Tuning a nanobody against 3-dehydroquinate dehydratase

The target is 3-dehydroquinate dehydratase: MARVFVLNGVNLGALGTRRPEVYGTLTLGDIERRLRERFPKVGFEFRQTDYEGEMVGFVHEARESDGIVINPGAWTHYSYALHDALEAVEGVPKVEVHLSNVHAREPWRRHSVISPAVEAVVAGMGPYGYEVAVGYVLGRSEARRGDPPEVNP

The starting nanobody, numbered sequentially along its chain: QVQLQESGGGLVQAGGSLRLSCTTSGFTSSIAAVSWFRQAPGEEREFVGAIILRSGSTYYADSVKGRFTISRDNAKNTFYLQMNSLKTEDTAVYYCAALDPYAGDEYGYFYWGQGTQVTVSS

In silico complex, binder last:
Amino acid sequence: MARVFVLNGVNLGALGTRRPEVYGTLTLGDIERRLRERFPKVGFEFRQTDYEGEMVGFVHEARESDGIVINPGAWTHYSYALHDALEAVEGVPKVEVHLSNVHAREPWRRHSVISPAVEAVVAGMGPYGYEVAVGYVLGRSEARRGDPPEVNP
Amino acid sequence: QVQLQESGGGLVQAGGSLRLSCTTSGFTSSIAAVSWFRQAPGEEREFVGAIILRSGSTYYADSVKGRFTISRDNAKNTFYLQMNSLKTEDTAVYYCAALDPYAGDEYGYFYWGQGTQVTVSS
């Protein structure tokens, strides 16, 4: 059973009540339900925290997993501790997710200290971005484990 | 109310030095970082560097690393950007900003100063 950590950072626990003109009424519970329905054979570790040190701890726990899908929230802009924790986890596919298209918003939102520590960024797809990211890490994890050496004809 | 005001901008010759100040008031315990950004005419605002308030750790964009240093004086509620070995491409309006990760949306809220002009001549 593949084991995937889905991590949501600071302020994302208020999803569904803040900025409905940007995010609608979607909650993290809605995202979790979508993921479990689409990937029923995946062992999800679904975690949210507003505390940077706790998130660093979750990332360290995930080093034994098959993938990390992380929406860092505001930590995107300043958390070098989270950057360093993600970079230190080797051999695990990592994808950064943003619900909104940060590149179509204020220019300073493009600055991410997290993106250099992951292998892909998905932005602007709403909750579907989590599904895309999970599908990606599952495929990467299989490919990393999986292909037999090519044999000569 | 969280407020920031930059000062110390001016005209300086290439290779010279300048220290900017960011005087702050109204910070709550939820403010996590103070950052410096800059914006040249016709360009978008870009990250220069940041100080993380809890740890005191500082971080810099590659274009300024080794030349710029951020510091703070808690007694004066002031943050500094020391700019050394200035180049003409450092010409911009410089802004300080405070990030509250618990305000606004999932990316927090940025409180901005008014900006101070730095002009580097050859």

Every structure and outcome here comes from computation, with no binding measured.

Problem: The binder's Gly108, in the CDR3 loop, only grazes target Ala74 and Arg109. What does Gly108→Tyr do?

Solution: The candidate ranks worse than the starting design, which remains the incumbent, or best so far. It has no reliable modelled position on the target. There may be too little room for a ring, or the loop may need glycine's flexibility here.

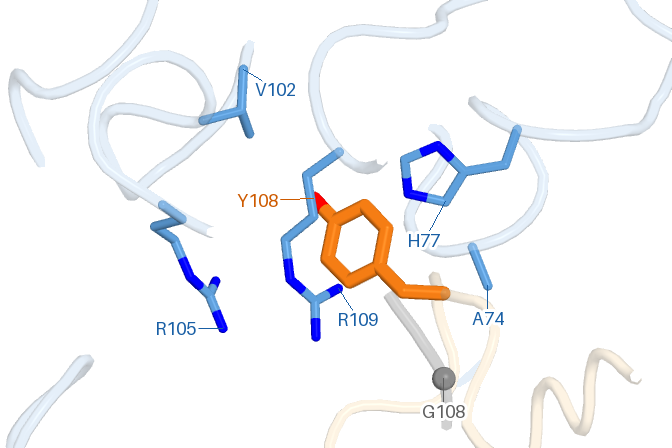
Gly108→Tyr laid onto the earlier pose, with the old side chain gray, the new one orange, and target residues including Ala74 and Arg109 blue. These views use one predicted model apiece and draw its polar contacts as dashes; some don't hold up in repeat predictions, and the text doesn't count them.

Problem: Binder Ala32 touches target Tyr78. Binder Tyr102 meets target Val10 and Asp50, while binder Tyr107 lies against target Gly73, His98 and Val102, hydrogen bonding to the histidine. How do Ala32→Asp, Tyr102→Phe and Tyr107→Pro fare together?

Solution: Predicted affinity is lower, and the new contacts are uncertain. Proline could distort the loop, or aspartate could sit poorly beside an aromatic ring, but the effects cannot be separated.

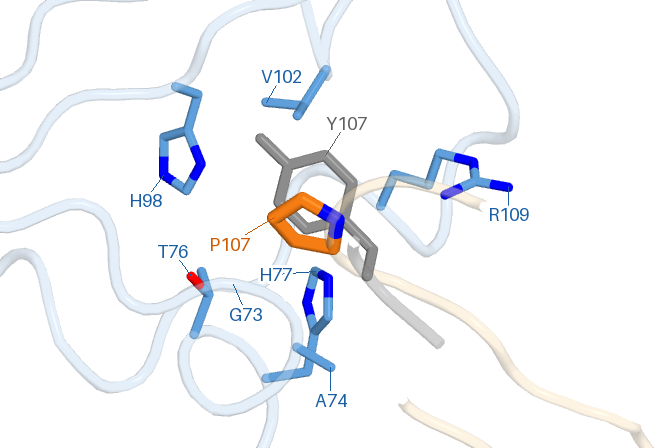
Tyr107→Pro with target Gly73, His98 and Val102.

Problem: Binder Asp105 touches target Tyr23 and forms salt bridges with target Arg105 and Arg109. What if Asp105→Arg joins Ala32→Gly, Tyr107→Gly and Gly108→Leu, at three positions already described?

Solution: This set ranks worse and cannot be placed with confidence. Repulsion between the new arginine and the target's pair is plausible, though any of the changes could contribute.

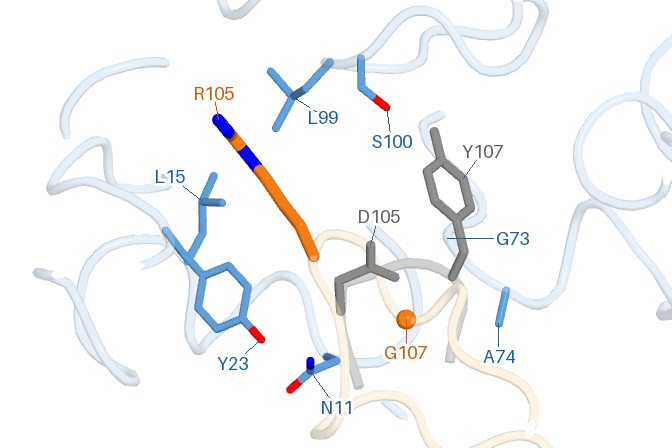
Tyr107→Gly and Asp105→Arg with target Asn11, Tyr23 and Gly73.

Problem: Near the end of CDR3, binder Phe110 rests against target His77 and Trp108. What comes of Phe110→Trp?

Solution: It ranks better and becomes the incumbent. Tryptophan keeps both partners, and its larger ring probably covers this aromatic patch more fully. Nearby, binder Glu106 gains contact with target Gly73, and binder Tyr107 with target His77.

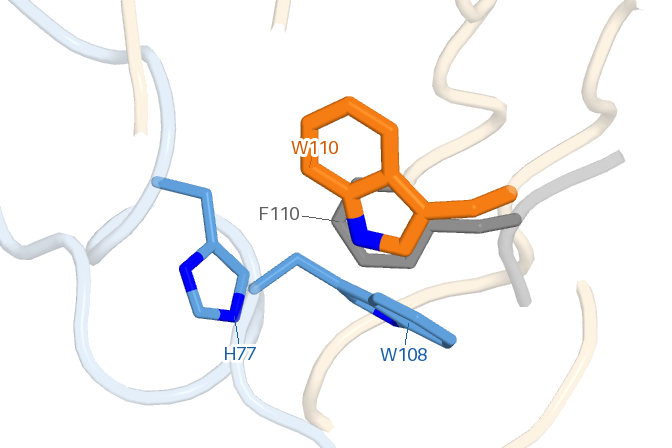
Phe110→Trp with target His77 and Trp108.

Problem: Binder Ile52 and Leu99 both touch target Tyr78. Next to the binder's Tyr107, Glu106 meets target Leu12 and Gly73 and hydrogen bonds to Tyr23 and the Ala74 backbone. Where do Ile52→Met, Leu99→Ile, Glu106→Trp and Tyr107→Trp leave the design?

Solution: It ranks far worse, with no dependable binding arrangement. Two adjacent tryptophans may overcrowd the site, although neither is tested alone.

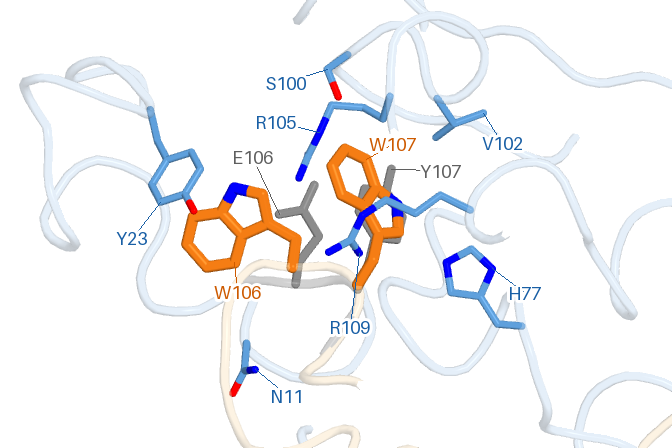
Tyr107→Trp and Glu106→Trp with target Tyr23, His77 and Val102.

Problem: In CDR2, binder Tyr59 leans on target Tyr80. Does Tyr59→Phe make a difference?

Solution: Predicted affinity is essentially unchanged, and the incumbent keeps its tyrosine. Phenylalanine reaches the same target residue, suggesting that the hydroxyl adds little.

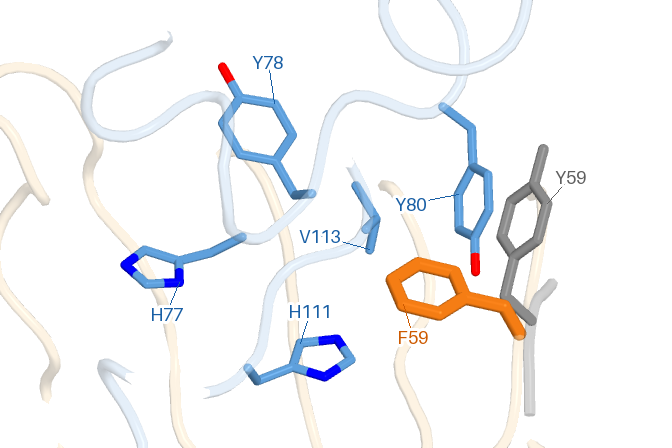
Tyr59→Phe with target Tyr78, Tyr80 and His111.

Problem: Binder Tyr102 touches target Val10 and hydrogen bonds to the Asp50 backbone, while binder Trp110 covers target His77 and Trp108. What happens when Tyr102→Asn and Trp110→Tyr accompany Tyr59→Phe?

Solution: The candidate ranks far worse, and its placement is unresolved. Since Tyr59→Phe is neutral alone, suspicion falls on the other two changes, both of which remove aromatic surface.

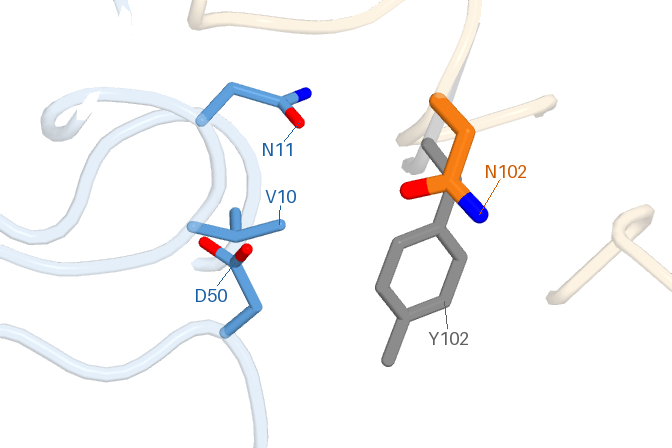
Tyr102→Asn with target Val10, Asn11 and Asp50.

Problem: Trp110→Arg puts a positive charge where the binder's ring meets target His77 and Trp108. How does this single change compare?

Solution: Predicted affinity is far lower, and no trustworthy complex emerges. Arginine can stack on aromatic rings, but this patch seems to prefer a broad, uncharged partner.

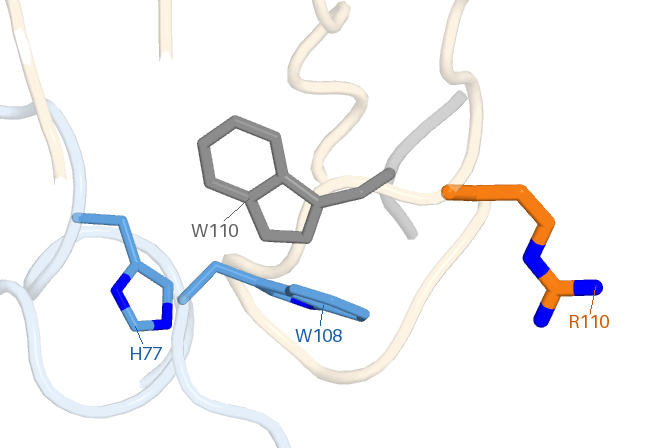
Trp110→Arg laid onto the earlier pose, with target His77 and Trp108.

Problem: Binder Pro101, in CDR3, sits against target Tyr78, and its backbone hydrogen bonds to target Asn11. What is the effect of Pro101→Trp?

Solution: The change ranks worse, leaving the contacts in doubt. Proline may hold the loop in a useful shape, or tryptophan may simply be too large.

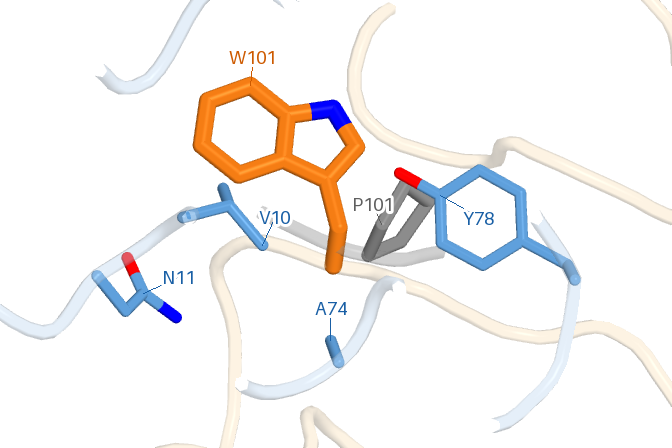
Pro101→Trp with target Val10, Asn11 and Tyr78.

Problem: Binder Asp105 now pairs with target Arg19, Arg105 and Arg109. Binder Leu99 and Pro101 touch target Tyr78, and binder Tyr102 touches target Val10. What about Leu99→Met, Pro101→Ala, Tyr102→Phe and Asp105→Thr?

Solution: Together they rank far worse, without a convincing fit to inspect. Removing a negative charge from a cluster of arginines is a likely cost, mixed here with the loss of proline's rigidity.

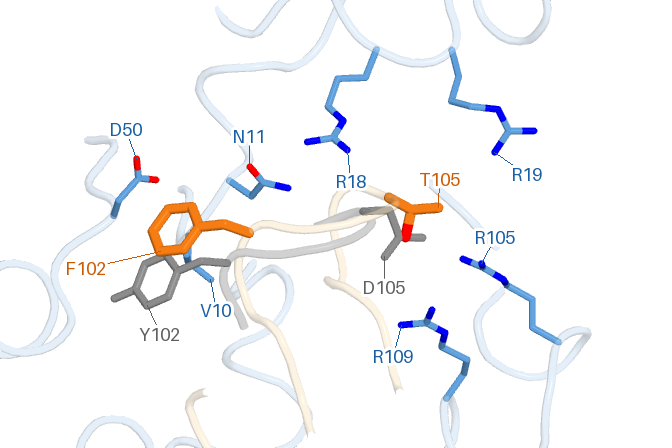
Asp105→Thr and Tyr102→Phe with target Val10, Arg19, Arg105 and Arg109.

Problem: Binder Tyr102 contacts target Val10, binder Glu106 bonds to target Tyr23, and binder Trp110 meets target Trp108. How does the combination Tyr102→Asn, Glu106→Trp and Trp110→Phe rank?

Solution: Far worse, and the binding geometry is unclear. Returning to phenylalanine undoes an earlier gain, and tryptophan at 106 probably cannot reproduce glutamate's polar contacts.

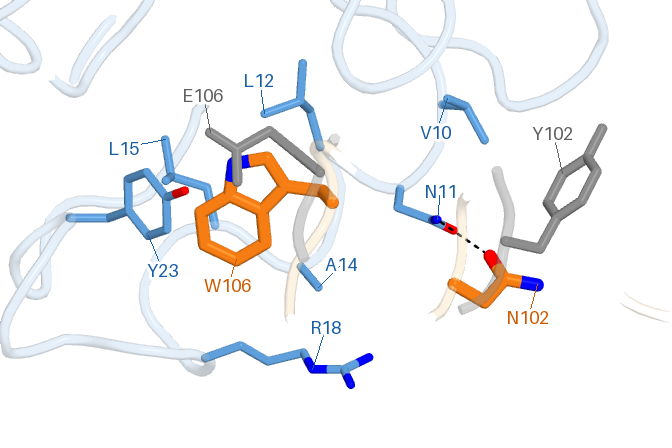
Glu106→Trp and Tyr102→Asn with target Val10, Leu12 and Tyr23.

Problem: Binder Ile52, in CDR2, spans target Tyr78 and Tyr80, while binder Pro101 and Tyr102 engage target Asn11 and Val10, respectively. What follows from Ile52→Met, Pro101→Thr and Tyr102→Arg?

Solution: Modelled affinity is much lower, with no reliable contacts to explain why. A looser loop or an added positive charge near an arginine-rich surface could be responsible.

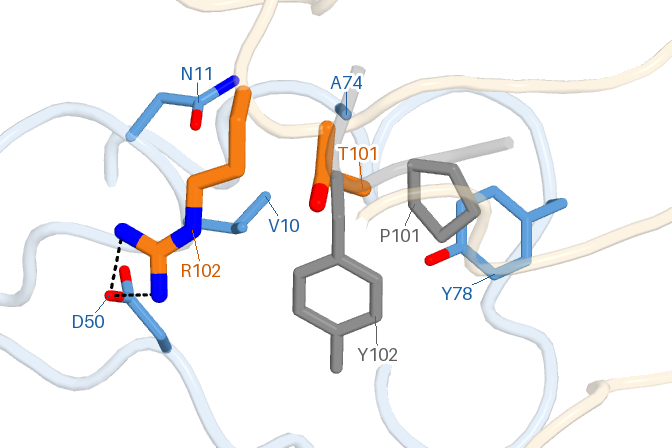
Pro101→Thr and Tyr102→Arg with target Val10, Asp50 and Tyr78.

Problem: Binder Ser57 has no consistent target partner, whereas binder Ile52, Tyr107 and Trp110 all touch target rings. What do Ile52→Ser, Ser57→Arg, Tyr107→Gly and Trp110→Asp produce?

Solution: They produce a candidate that ranks far worse and has no clear docking position. Trp110→Asp is a reasonable suspect, given how arginine fares there, but it is not isolated.

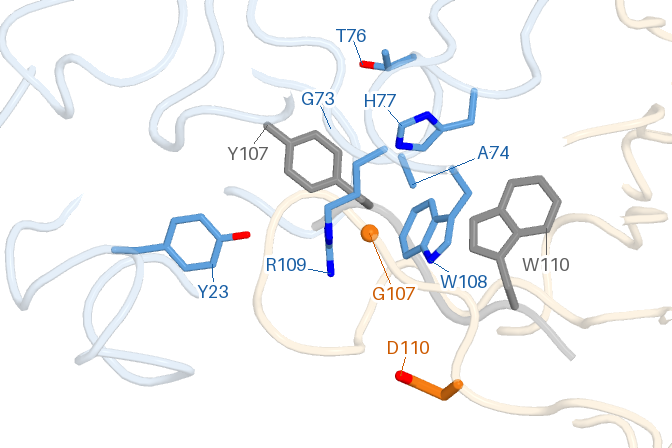
Tyr107→Gly and Trp110→Asp with target Gly73, His77 and Trp108.

Problem: Binder Glu106 contacts target Leu12, Tyr23, Gly73 and Ala74. Binder Tyr107 meets target Gly73, His77, His98 and Val102, while binder Tyr109 makes no lasting contact. How do Glu106→Asp, Tyr107→Gly and Tyr109→Lys fare?

Solution: Predicted affinity is far higher, and all three changes enter the incumbent. Asp106 keeps the hydrogen bonds to target Tyr23 and the Ala74 backbone. Gly107 only brushes the target, Lys109 has no regular partner, and binder Asp105 loses a backbone bond to target Asn11. These contacts do not explain the gain. Glycine may let the loop settle with less strain, though it also appears in two losing candidates and cannot take sole credit.

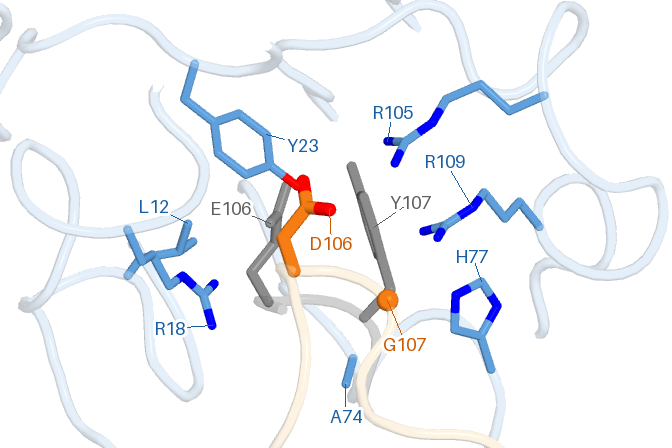
Glu106→Asp and Tyr107→Gly with target Tyr23, Ala74 and His77.

Problem: The backbone of binder Gly104 hydrogen bonds to target Arg18, and binder Asp106 bonds to target Tyr23. Binder Tyr59 and Tyr102 still meet target Tyr80 and Val10, respectively. What happens with Tyr59→Val, Tyr102→Arg, Gly104→Val and Asp106→Glu?

Solution: The result ranks far worse, and its orientation on the target is uncertain. Valine may resist a backbone shape that glycine allows at 104, and arginine at 102 is again a possible burden.

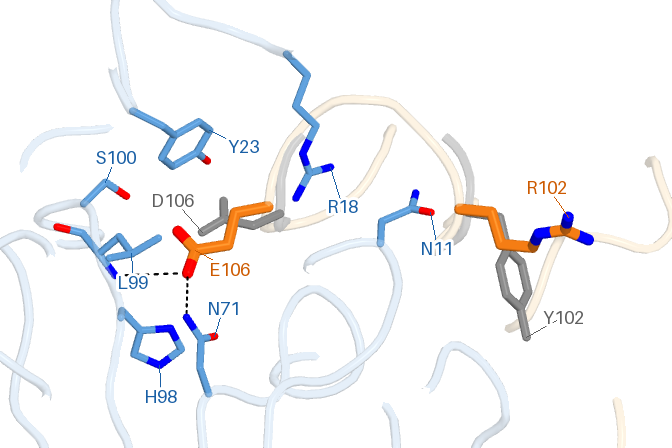
Asp106→Glu and Tyr102→Arg with target Asn11, Tyr23, Asn71 and Ser100.

Problem: In CDR1, binder Ala33 touches target Tyr78. Binder Tyr59 rests on target Tyr80, and binder Tyr102 and Asp106 bond to the target's Asp50 backbone and Tyr23, respectively. Where do Ala33→Val, Tyr59→Arg, Tyr102→Phe and Asp106→Glu lead?

Solution: This candidate ranks better and takes over as incumbent. Val33 and Arg59 keep their predecessors' partners. Phe102 lies against target Val10, Asn11 and Asp50, giving up the bond to Asp50 while its backbone bonds to Asn11. Binder Pro101 loses its own bond to that asparagine but gains contact with target Val10, and binder Leu99 reaches target His77.

Glu106 shifts most. It touches target His98 and Leu99 and hydrogen bonds to target Asn71, Ser100 and the backbones of Leu99 and Ser100, while its own backbone bonds to target Tyr23 and Ala74. Its extra length may reach this polar pocket now that the neighbouring Tyr107 is gone. Still, the same change appears in the previous candidate, so it is no guarantee of a gain.

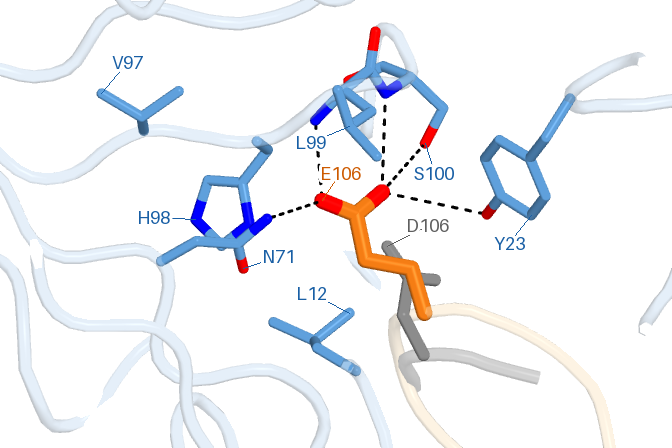
Asp106→Glu with target Asn71, His98, Leu99 and Ser100.

Problem: Binder Val33, Ile52 and Leu99 gather around target Tyr78, and binder Gly107 skims target Gly73, Ala74, His77 and Arg109. What is the effect of Val33→Trp, Ile52→Leu, Leu99→Asp and Gly107→Asn?

Solution: Expected affinity is far lower, and the complex cannot be modelled reliably. Added bulk and charge may disrupt the nonpolar cluster around the target's tyrosine.

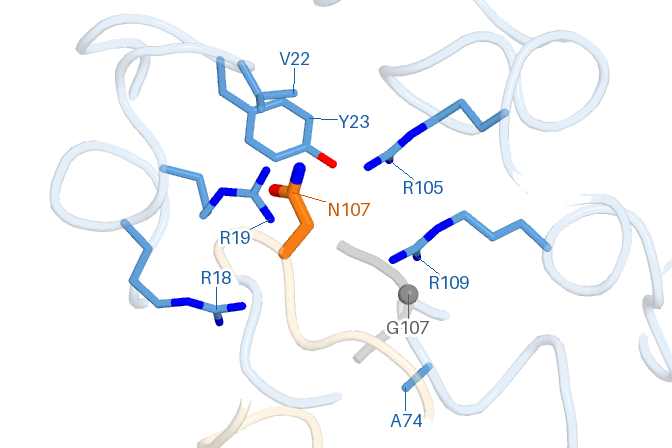
Gly107→Asn laid onto the earlier pose, with target Tyr23, Ala74 and Arg109.

Problem: Binder Val33 and Arg59 contact target Tyr78 and Tyr80, respectively, and binder Glu106 bonds to target Asn71 and Ser100. How do Val33→Asp, Arg59→Trp and Glu106→Trp compare with the incumbent?

Solution: They rank far worse, with no credible placement. Tryptophan is unlikely to sustain glutamate's hydrogen bond network, though the other changes may share the blame.

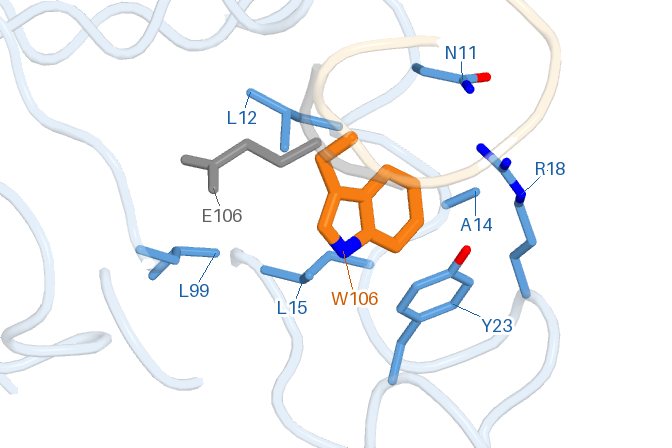
Glu106→Trp with target Leu12, Tyr23 and Leu99.

The best design overall carries Ala33→Val, Tyr59→Arg, Tyr102→Phe, Tyr107→Gly, Tyr109→Lys and Phe110→Trp, with position 106 back at its original glutamate. It ranks far better than the start, and its interface is predicted with moderate confidence.

Its sequence is: QVQLQESGGGLVQAGGSLRLSCTTSGFTSSIAVVSWFRQAPGEEREFVGAIILRSGSTRYADSVKGRFTISRDNAKNTFYLQMNSLKTEDTAVYYCAALDPFAGDEGGKWYWGQGTQVTVSS

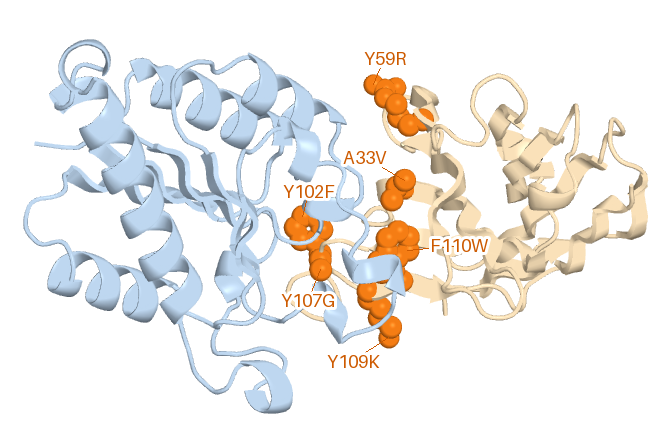
The final complex, with the target pale blue, the binder pale orange and the side chains that differ from the start as orange spheres.

What does this target want from a binder? The predictions favor a large aromatic at binder position 110, against target His77 and Trp108. Single changes make this the firmest lesson: tryptophan ranks above phenylalanine and far above arginine. In the model, the binder's framework supports this patch, with Phe37, Arg45 and Trp112 on target Trp108 and Glu44 paired with target Arg110.

Mostly on the weaker evidence of combined changes, they also favor modest nonpolar side chains at binder positions 32, 33, 52, 99 and 101 around target Tyr78, and an aromatic at 102 beside target Val10. Two binder acids serve the polar region: aspartate at 105 for target Arg19, Arg105 and Arg109, and aspartate or glutamate at 106. The highest-ranking designs follow those acids with glycine at 107. Position 59 is more permissive, with tyrosine, phenylalanine and arginine all reaching target Tyr80.

The predictions disfavor tryptophan at binder position 101, tyrosine at 108 and charge at 110. Candidates that remove the acid at 105 or 106, place aspartate beside target Tyr78, or give up the ring at 102 also consistently rank worse, though always in company with other changes.